Minibinder variants against a bacterial GyrI-like protein

The target was a bacterial protein containing a GyrI-like small molecule binding domain, and the sequence used may represent just one domain.

Target sequence: MKYEWKKSEKSGYGVKQKPELVDVPAQTFIMIKGAGNPNEADFSARVSALYSLAYAIKMLFKAMMKTEPEDKITDFAVYPLEGIWERAAAEGEALDKSCLQYTLMIKQPDGVTREIFAQALENVRKKKPNDLYDEIDFERMTDGKSVQILHIGSYDDEPASFEKMDRFVREMGLARNGDTHREIYLNNAGRTAEDKLKTILRYAVREAV

The site lay along a helical face bearing tyrosines, a methionine and several lysines, and extended onto neighboring loops. The binder was a 73-residue miniprotein of helices and strands.

Starting sequence: RMTEEELDNLLEPPSDDSVPEILEELAKYYDLPEVFEMDGDAEVDANAFGGYVYMAVELGGKNYFMRFKRKKQ

This is the structural model for those sequences.
Amino acid sequence: MKYEWKKSEKSGYGVKQKPELVDVPAQTFIMIKGAGNPNEADFSARVSALYSLAYAIKMLFKAMMKTEPEDKITDFAVYPLEGIWERAAAEGEALDKSCLQYTLMIKQPDGVTREIFAQALENVRKKKPNDLYDEIDFERMTDGKSVQILHIGSYDDEPASFEKMDRFVREMGLARNGDTHREIYLNNAGRTAEDKLKTILRYAVREAV
Amino acid sequence: RMTEEELDNLLEPPSDDSVPEILEELAKYYDLPEVFEMDGDAEVDANAFGGYVYMAVELGGKNYFMRFKRKKQ
Repeated sequence: MKYEWKKSEKSGYGVKQKPELVDVPAQTFIMIKGAGNPNEADFSARVSALYSLAYAIKMLFKAMMKTEPEDKITDFAVYPLEGIWERAAAEGEALDKSCLQYTLMIKQPDGVTREIFAQALENVRKKKPNDLYDEIDFERMTDGKSVQILHIGSYDDEPASFEKMDRFVREMGLARNGDTHREIYLNNAGRTAEDKLKTILRYAVREAV
Repeated sequence: RMTEEELDNLLEPPSDDSVPEILEELAKYYDLPEVFEMDGDAEVDANAFGGYVYMAVELGGKNYFMRFKRKKQ
């Protein structure tokens, strides 16, 4: 049976353009840290390395699970690309993209173990050596209580969506917890019109002090 | 030019029987892919980000990872 996150996790990825509270459970990711301007080649090289590993994990998982009963999950669709971004230094200040710090990540289903990750890394190193594979980590994380919104539009227009989230959070008697946010890229073929890009924006919240 | 909706439709949900059609459509809008033979068991699956398509596919009893870059223009 092939696990398809679009079908099985509709409530998790079917986010609306209105802010909502969610409790994000523990999730497992492959991830790579990066810095600098996402429009430059280093960023796309990190995305490519992450996808190369994601598909190596999928192929290894399917091969290992081929003898399992029909009702077991034996394959899965690769999850969307995500990123953790640090909040811009100054509110309203012009963004210096050369100073951005981020973590790119792709969710792994629970059946993907650290042992599968390690073997898949070894497999990709053999087929095409790339120093970036040494920078990819396998981590379990819990975003927990959070606010999220579907942002439709360019990445540069995200401040308007964050303003909606901030207002909602204040009205609920909550406060933003920390200086980072999550982006989940639901569609991005590069030349997609910027006004049609779909990105889930999410940040952690806590009780207002 | 292939729109994002057309690309999503082409890639969802892929099957082994549709692989030749998928590759033919990608060739209209994407450069020849980088191709890597991989260990394991591939069933067709694909993702797109940043002007690239990333694809796993089984062809001729072998498993491949392919990376397509969108043509300029």

All structures and binding effects described here were predicted by computation, not measured. Each round was built on and compared with the best design so far, called the template.

1. Tried p.Glu43Ser, p.Val44Ala, p.Ala48Ile and p.Arg67Thr; modelled binding rose sharply, and this variant became the template. In a binder loop, Glu43 had paired with target Lys62 but sat near the like-charged Asp75, whereas Ser43 hydrogen-bonded to target Lys58 and Asp75. Binder Ala44 gained a backbone hydrogen bond to target Lys2, Ile48 settled against target Asn188, and Thr67 gave up the arginine's hold on target Ser48. Relief of charge repulsion may have helped, though no mutation was tested alone.

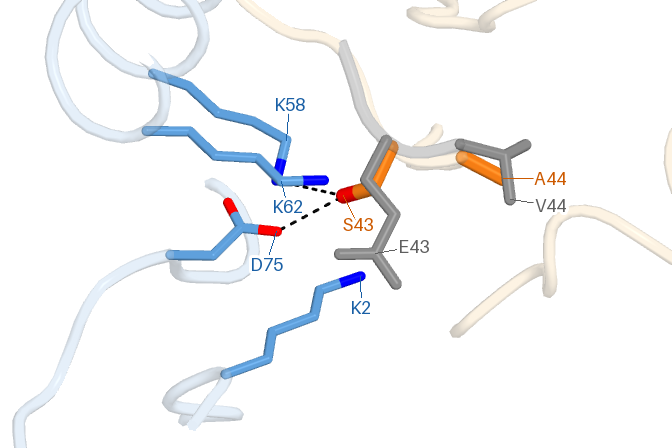
The p.Glu43Ser and p.Val44Ala sites, with old side chains gray, new ones orange, and target Lys2, Lys58, Lys62 and Asp75 blue. Throughout, dashed lines are the polar contacts of just the one model drawn; the text follows the consensus of the predictions, so the two can differ.

2. Predicted affinity following p.Tyr54Gly turned out far lower, and the template was kept. On the binder's third strand, Tyr54 had lain against target Val47, Ser48, Tyr51 and Tyr55. The glycine variant could not be placed reliably. Removing the ring probably emptied a central part of the interface and may also have loosened the strand.

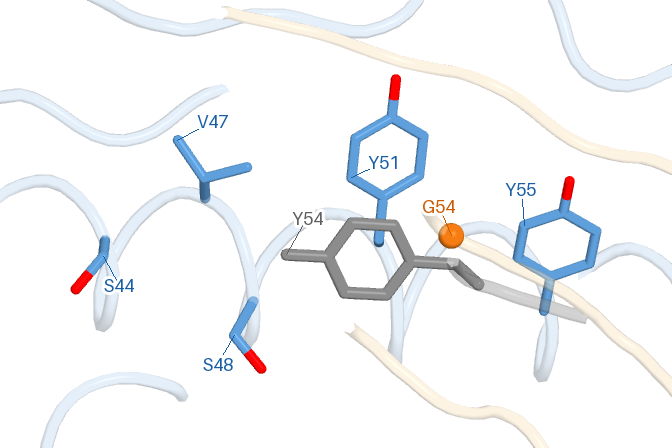
The p.Tyr54Gly site beside target Val47, Ser48, Tyr51 and Tyr55.

3. With p.Tyr29Ile, p.Phe36Tyr, p.Ser43Pro and p.Asn47Glu in place, computed binding was far weaker than for the template, and no dependable complex emerged. Binder Ser43 had hydrogen-bonded to target Lys58 and Asp75, and Asn47, on the second strand, to target Tyr55. Proline's lack of a hydroxyl, or a new charge beside the target's tyrosines, could have been responsible.

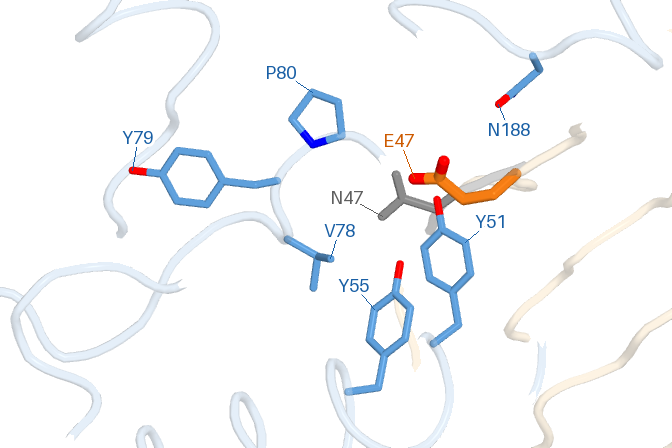
The p.Asn47Glu site with target Tyr51, Tyr55 and Val78.

4. Adding p.Asp41Glu made essentially no difference to expected binding, so it was not retained. This binder loop residue kept its backbone hydrogen bond with target Met59, while its salt bridge moved from target Lys62 to Lys66. The longer acid apparently traded one lysine for another.

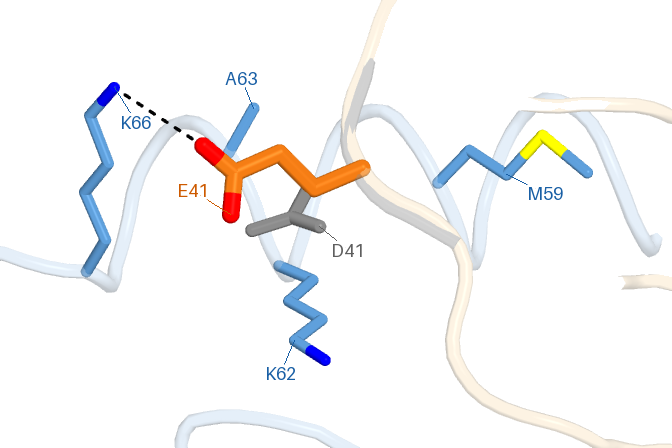
The p.Asp41Glu site with target Met59, Lys62, Ala63 and Lys66.

5. According to the prediction, p.Tyr30Trp, p.Phe36His, p.Asp45Val and p.Tyr54Trp made the binder far worse at holding the target. Its bound position became uncertain. On the second strand, Asp45 had hydrogen-bonded to target Tyr55 and the backbone of Val78, which a valine side chain cannot do. Tryptophan might also have crowded the space that binder Tyr54 filled, but the effects were not separated.

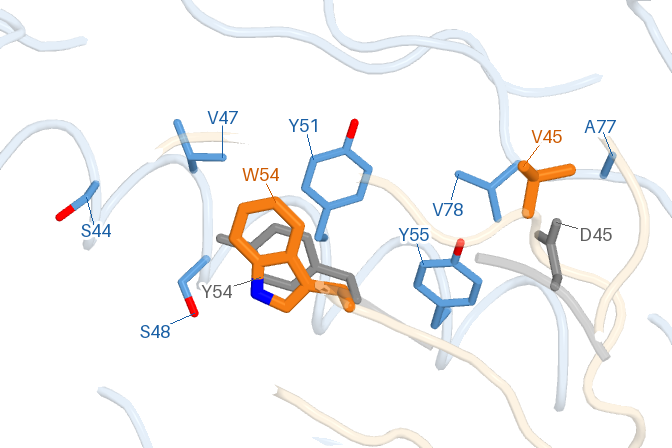
The p.Asp45Val and p.Tyr54Trp sites, laid onto the template's pose, near target Tyr51, Tyr55 and Val78.

6. The predicted binding outcome for p.Pro13Asn, relative to the template, was a gain, and the mutation was carried forward. Both residues only grazed the target from this loop. However, binder Glu12 gained a backbone hydrogen bond to target Lys6 and binder Asp45 a salt bridge with target Lys2, while binder Tyr54 lost its backbone bond to target Tyr55. Removing proline's constraint may have let the neighboring backbone adjust.

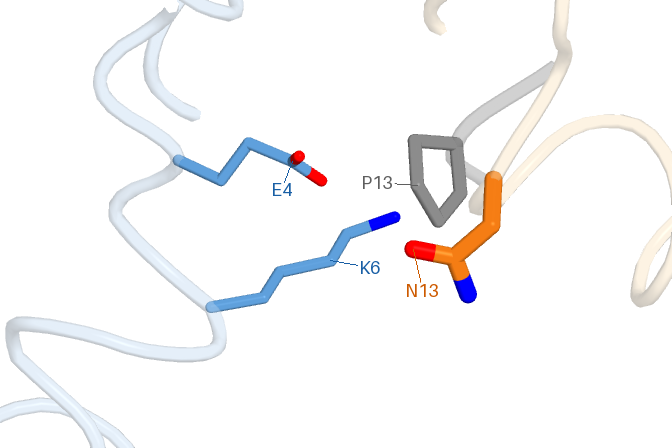
The p.Pro13Asn site near target Glu4 and Lys6.

7. Tried p.Glu37Gln; modelled binding held steady, and the template stood. On the binder's first strand, both the acid and the amide merely brushed target Lys127, suggesting that this charge contributed little.

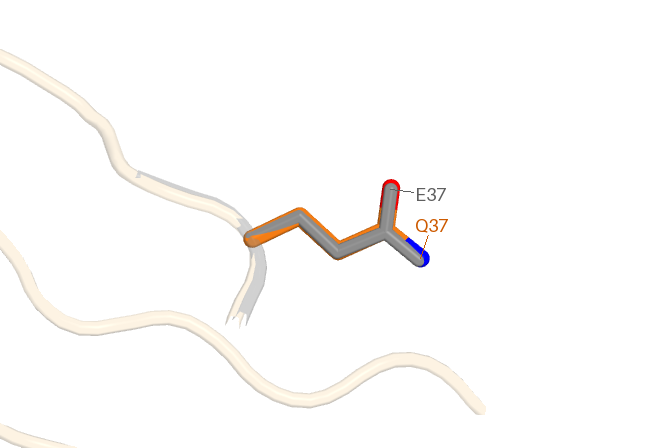
The p.Glu37Gln site, with no target residue near enough to draw.

8. Computed affinity following p.Phe49Ile turned out lower, so phenylalanine stayed. From the binder's second strand, its ring had reached target Phe43, Val47, Leu81, Tyr185 and Asn188. Isoleucine kept Val47 and Leu81 and picked up target Tyr51, but lost the rest, and nearby hydrogen bonds shifted. The smaller, branched side chain seemed unable to span this largely hydrophobic patch.

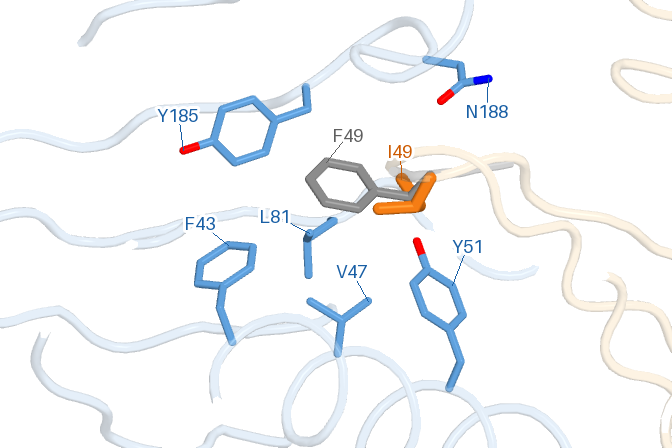
The p.Phe49Ile site among target Phe43, Val47, Tyr51, Leu81 and Tyr185.

9. With p.Glu4Leu, p.Asp41Ala, p.Ile48Ala and p.Gly51Asp in place, predicted binding was weaker than for the template. In the binder's first helix, Leu4 lost glutamate's salt bridge and backbone hydrogen bond to target Arg191. Binder Asp51 lost the backbone bond that glycine had made with target Ala189. Binder Ala41 preserved the contacts with target Met59, Lys62 and Ala63, so the cost more plausibly arose elsewhere.

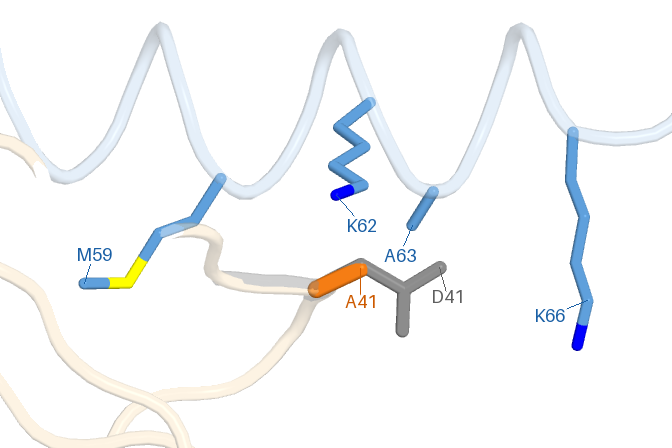
The p.Asp41Ala site facing target Met59, Lys62 and Ala63.

10. Adding p.Met38Leu, p.Asp41Pro, p.Ala44Val and p.Ile48Ser was expected to make binding much weaker. Binder Pro41, which has no amide hydrogen, lost the backbone bond with target Met59, and Leu38 in the same loop no longer reached target Val124. Binder Ser48 gained a hydrogen bond to target Asn188, but salt bridges from binder Glu4 and Asp45 disappeared. A distorted loop was one possible cause.

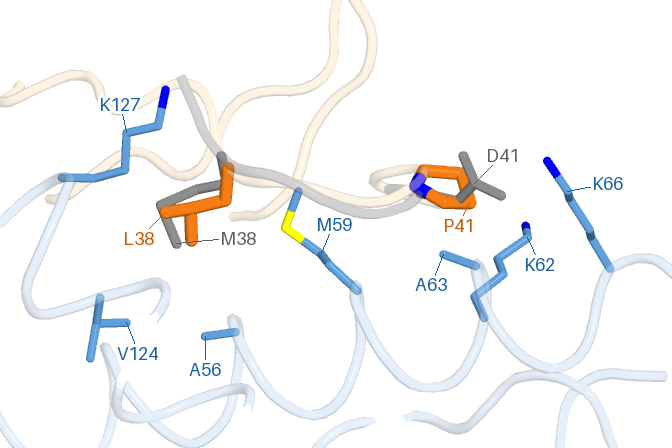
The p.Met38Leu and p.Asp41Pro sites with target Ala56, Met59, Lys62 and Val124.

11. According to the prediction, p.Glu12Met left the binder no better or worse at holding the target, and it was not kept. This first-helix position retained its backbone hydrogen bond to target Lys6, and methionine also leaned on that lysine. A bond made through the backbone would explain why either side chain served.

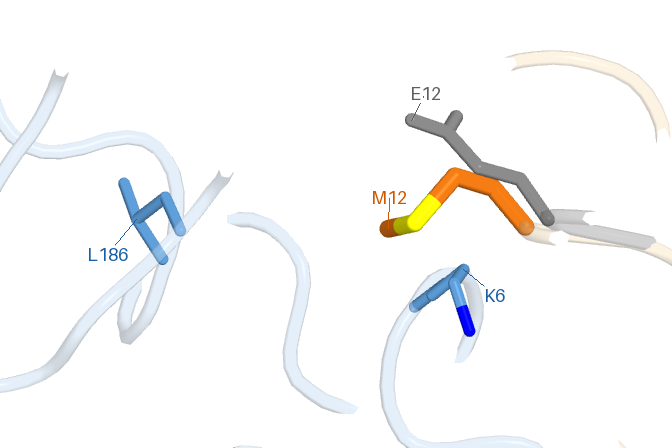
The p.Glu12Met site near target Lys6 and Leu186.

12. The computed binding outcome for p.Val19Thr, p.Ile48Ser, p.Gly50Arg and p.Thr67Ser, against the template, was a loss. Binder Arg50 kept the loop's backbone bond with target Asn188 and added contacts with target Pro38, Asn39 and Phe43. Elsewhere, binder Glu4 and Asp8 lost polar bonds to target Arg191, and binder Met38 left target Ala56. Those losses may have outweighed the gains, since contacts at the mutated positions did not explain the result.

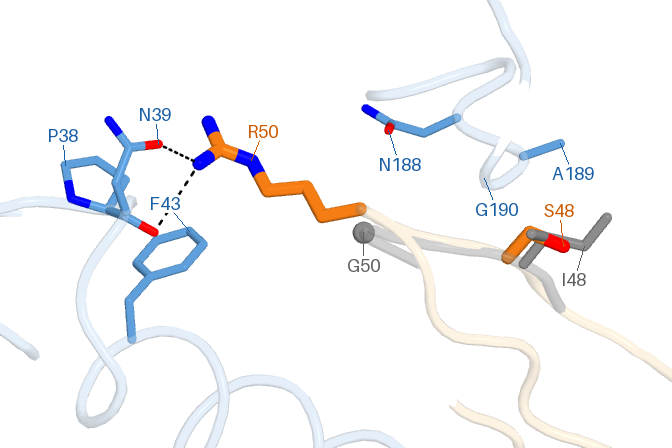
The p.Gly50Arg and p.Ile48Ser sites with target Pro38, Asn39, Phe43, Asn188 and Ala189.

13. Tried p.Glu4Gln, p.Phe36Glu, p.Asp45Phe and p.Gly50Ser; modelled binding dropped steeply, leaving no trustworthy bound arrangement. The set removed the binder acids that had paired with target Arg191 and Lys2, along with the ring resting on target Lys128. A bulky phenylalanine probably suited the hydrogen-bonding role of binder Asp45 poorly, though its share was unknown.

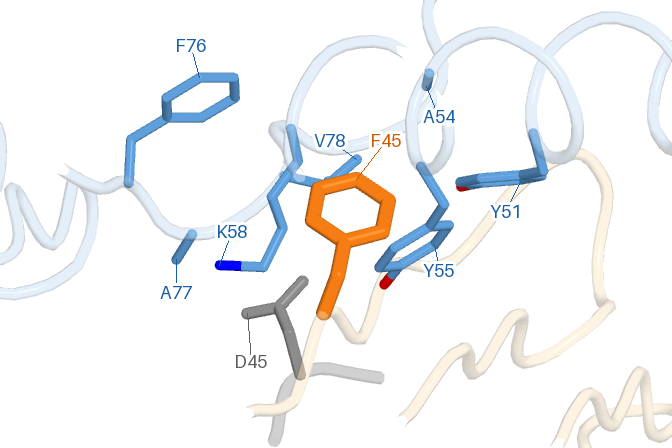
The p.Asp45Phe site, laid onto the template's pose, among target Tyr55, Lys58, Ala77 and Val78.

14. Predicted affinity following p.Glu4Lys, p.Asp8Asn, p.Ala42Gly and p.Tyr54Arg turned out far lower, and the complex could not be modelled with confidence. The binder's first helix lost the acids that had faced target Arg191 and gained a potentially repulsive lysine. Binder Tyr54 gave way to a flexible, charged side chain, probably a poor match for target Val47, Tyr51 and Tyr55. Either change could have contributed.

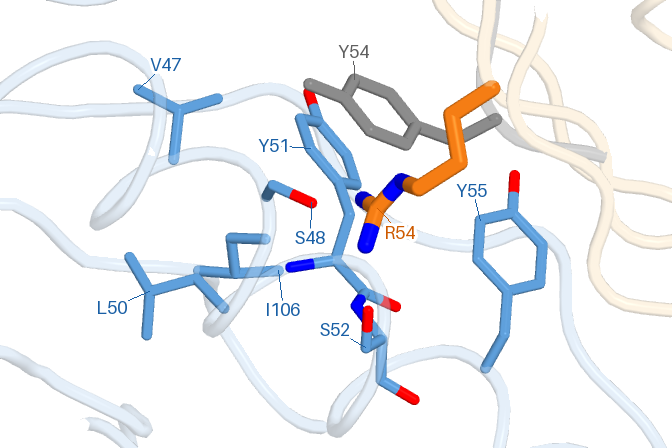
The p.Tyr54Arg site, laid onto the template's pose, beside target Val47, Ser48, Tyr51 and Tyr55.

15. With p.Met38Leu, p.Asp41Ser, p.Asp45Glu and p.Phe49Ile in place, computed binding was weaker than for the template. Binder Glu45 added a salt bridge with target Lys58 but lost the hydrogen bond to target Tyr55. Binder Ile49 again fell short of target Phe43 and Tyr185. Having been unfavorable alone in round 8, that mutation likely accounted for some of the decline.

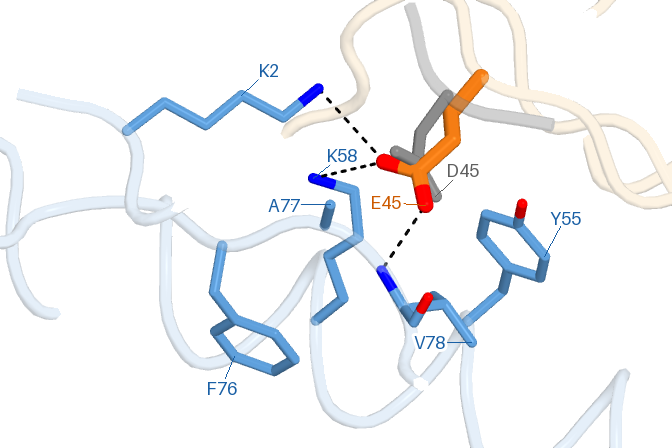
The p.Asp45Glu site with target Lys2, Tyr55, Lys58 and Val78.

16. Adding p.Asp8Phe, p.Ala42Tyr, p.Ser43Trp and p.Tyr64Ile was predicted to weaken binding greatly. Binder Phe8 could not keep the salt bridge with target Arg191, and Tyr42 lost alanine's contact with target Met59. Binder Trp43 lay against target Tyr55, Lys58 and Lys62 but forfeited serine's hydrogen bonds. Aromatic bulk appeared to be a poor exchange for these small or polar residues, at least in combination.

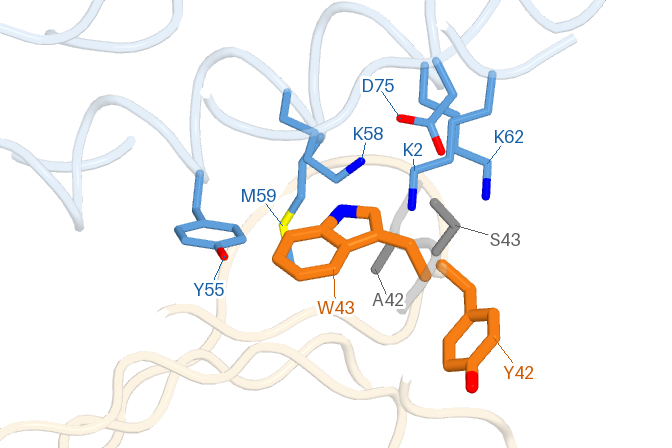
The p.Ser43Trp and p.Ala42Tyr sites with target Tyr55, Lys58, Met59, Lys62 and Asp75.

The best design overall came from round 6 and carried p.Pro13Asn, p.Glu43Ser, p.Val44Ala, p.Ala48Ile and p.Arg67Thr. It was predicted to bind far better than the start, with a confidently modelled interface.

Final sequence: RMTEEELDNLLENPSDDSVPEILEELAKYYDLPEVFEMDGDASADANIFGGYVYMAVELGGKNYFMTFKRKKQ

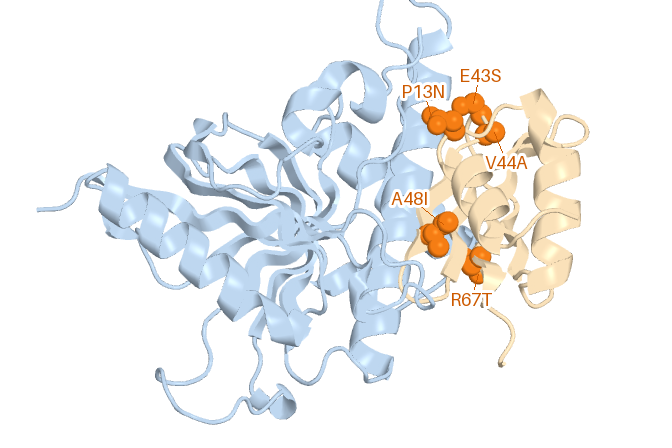
The whole final complex, with the target pale blue, the binder pale orange, and side chains that differ from the start as orange spheres.

The predictions favored aromatic side chains at binder positions 54 and 49, with tyrosine against target Val47, Tyr51 and Tyr55, and phenylalanine reaching target Phe43, Leu81 and Tyr185. Single mutations supported both, as well as asparagine over proline at binder position 13. Contacts and grouped mutations pointed less firmly to short polar residues at binder positions 43, 45 and 47, bonding to target Tyr55, Lys58, Asp75 and the Val78 backbone. They also pointed to acids at binder positions 4 and 8 facing target Arg191, methionine at 38, and glycines at 50 and 51 beside target Asn188 and Ala189. Binder positions 12, 37 and 41 tolerated the single mutations tried. The predictions argued against shrinking either aromatic anchor and, more tentatively, against prolines or large rings at binder positions 41 to 43, nonpolar residues at 45, and removal of the acids that met target Arg191.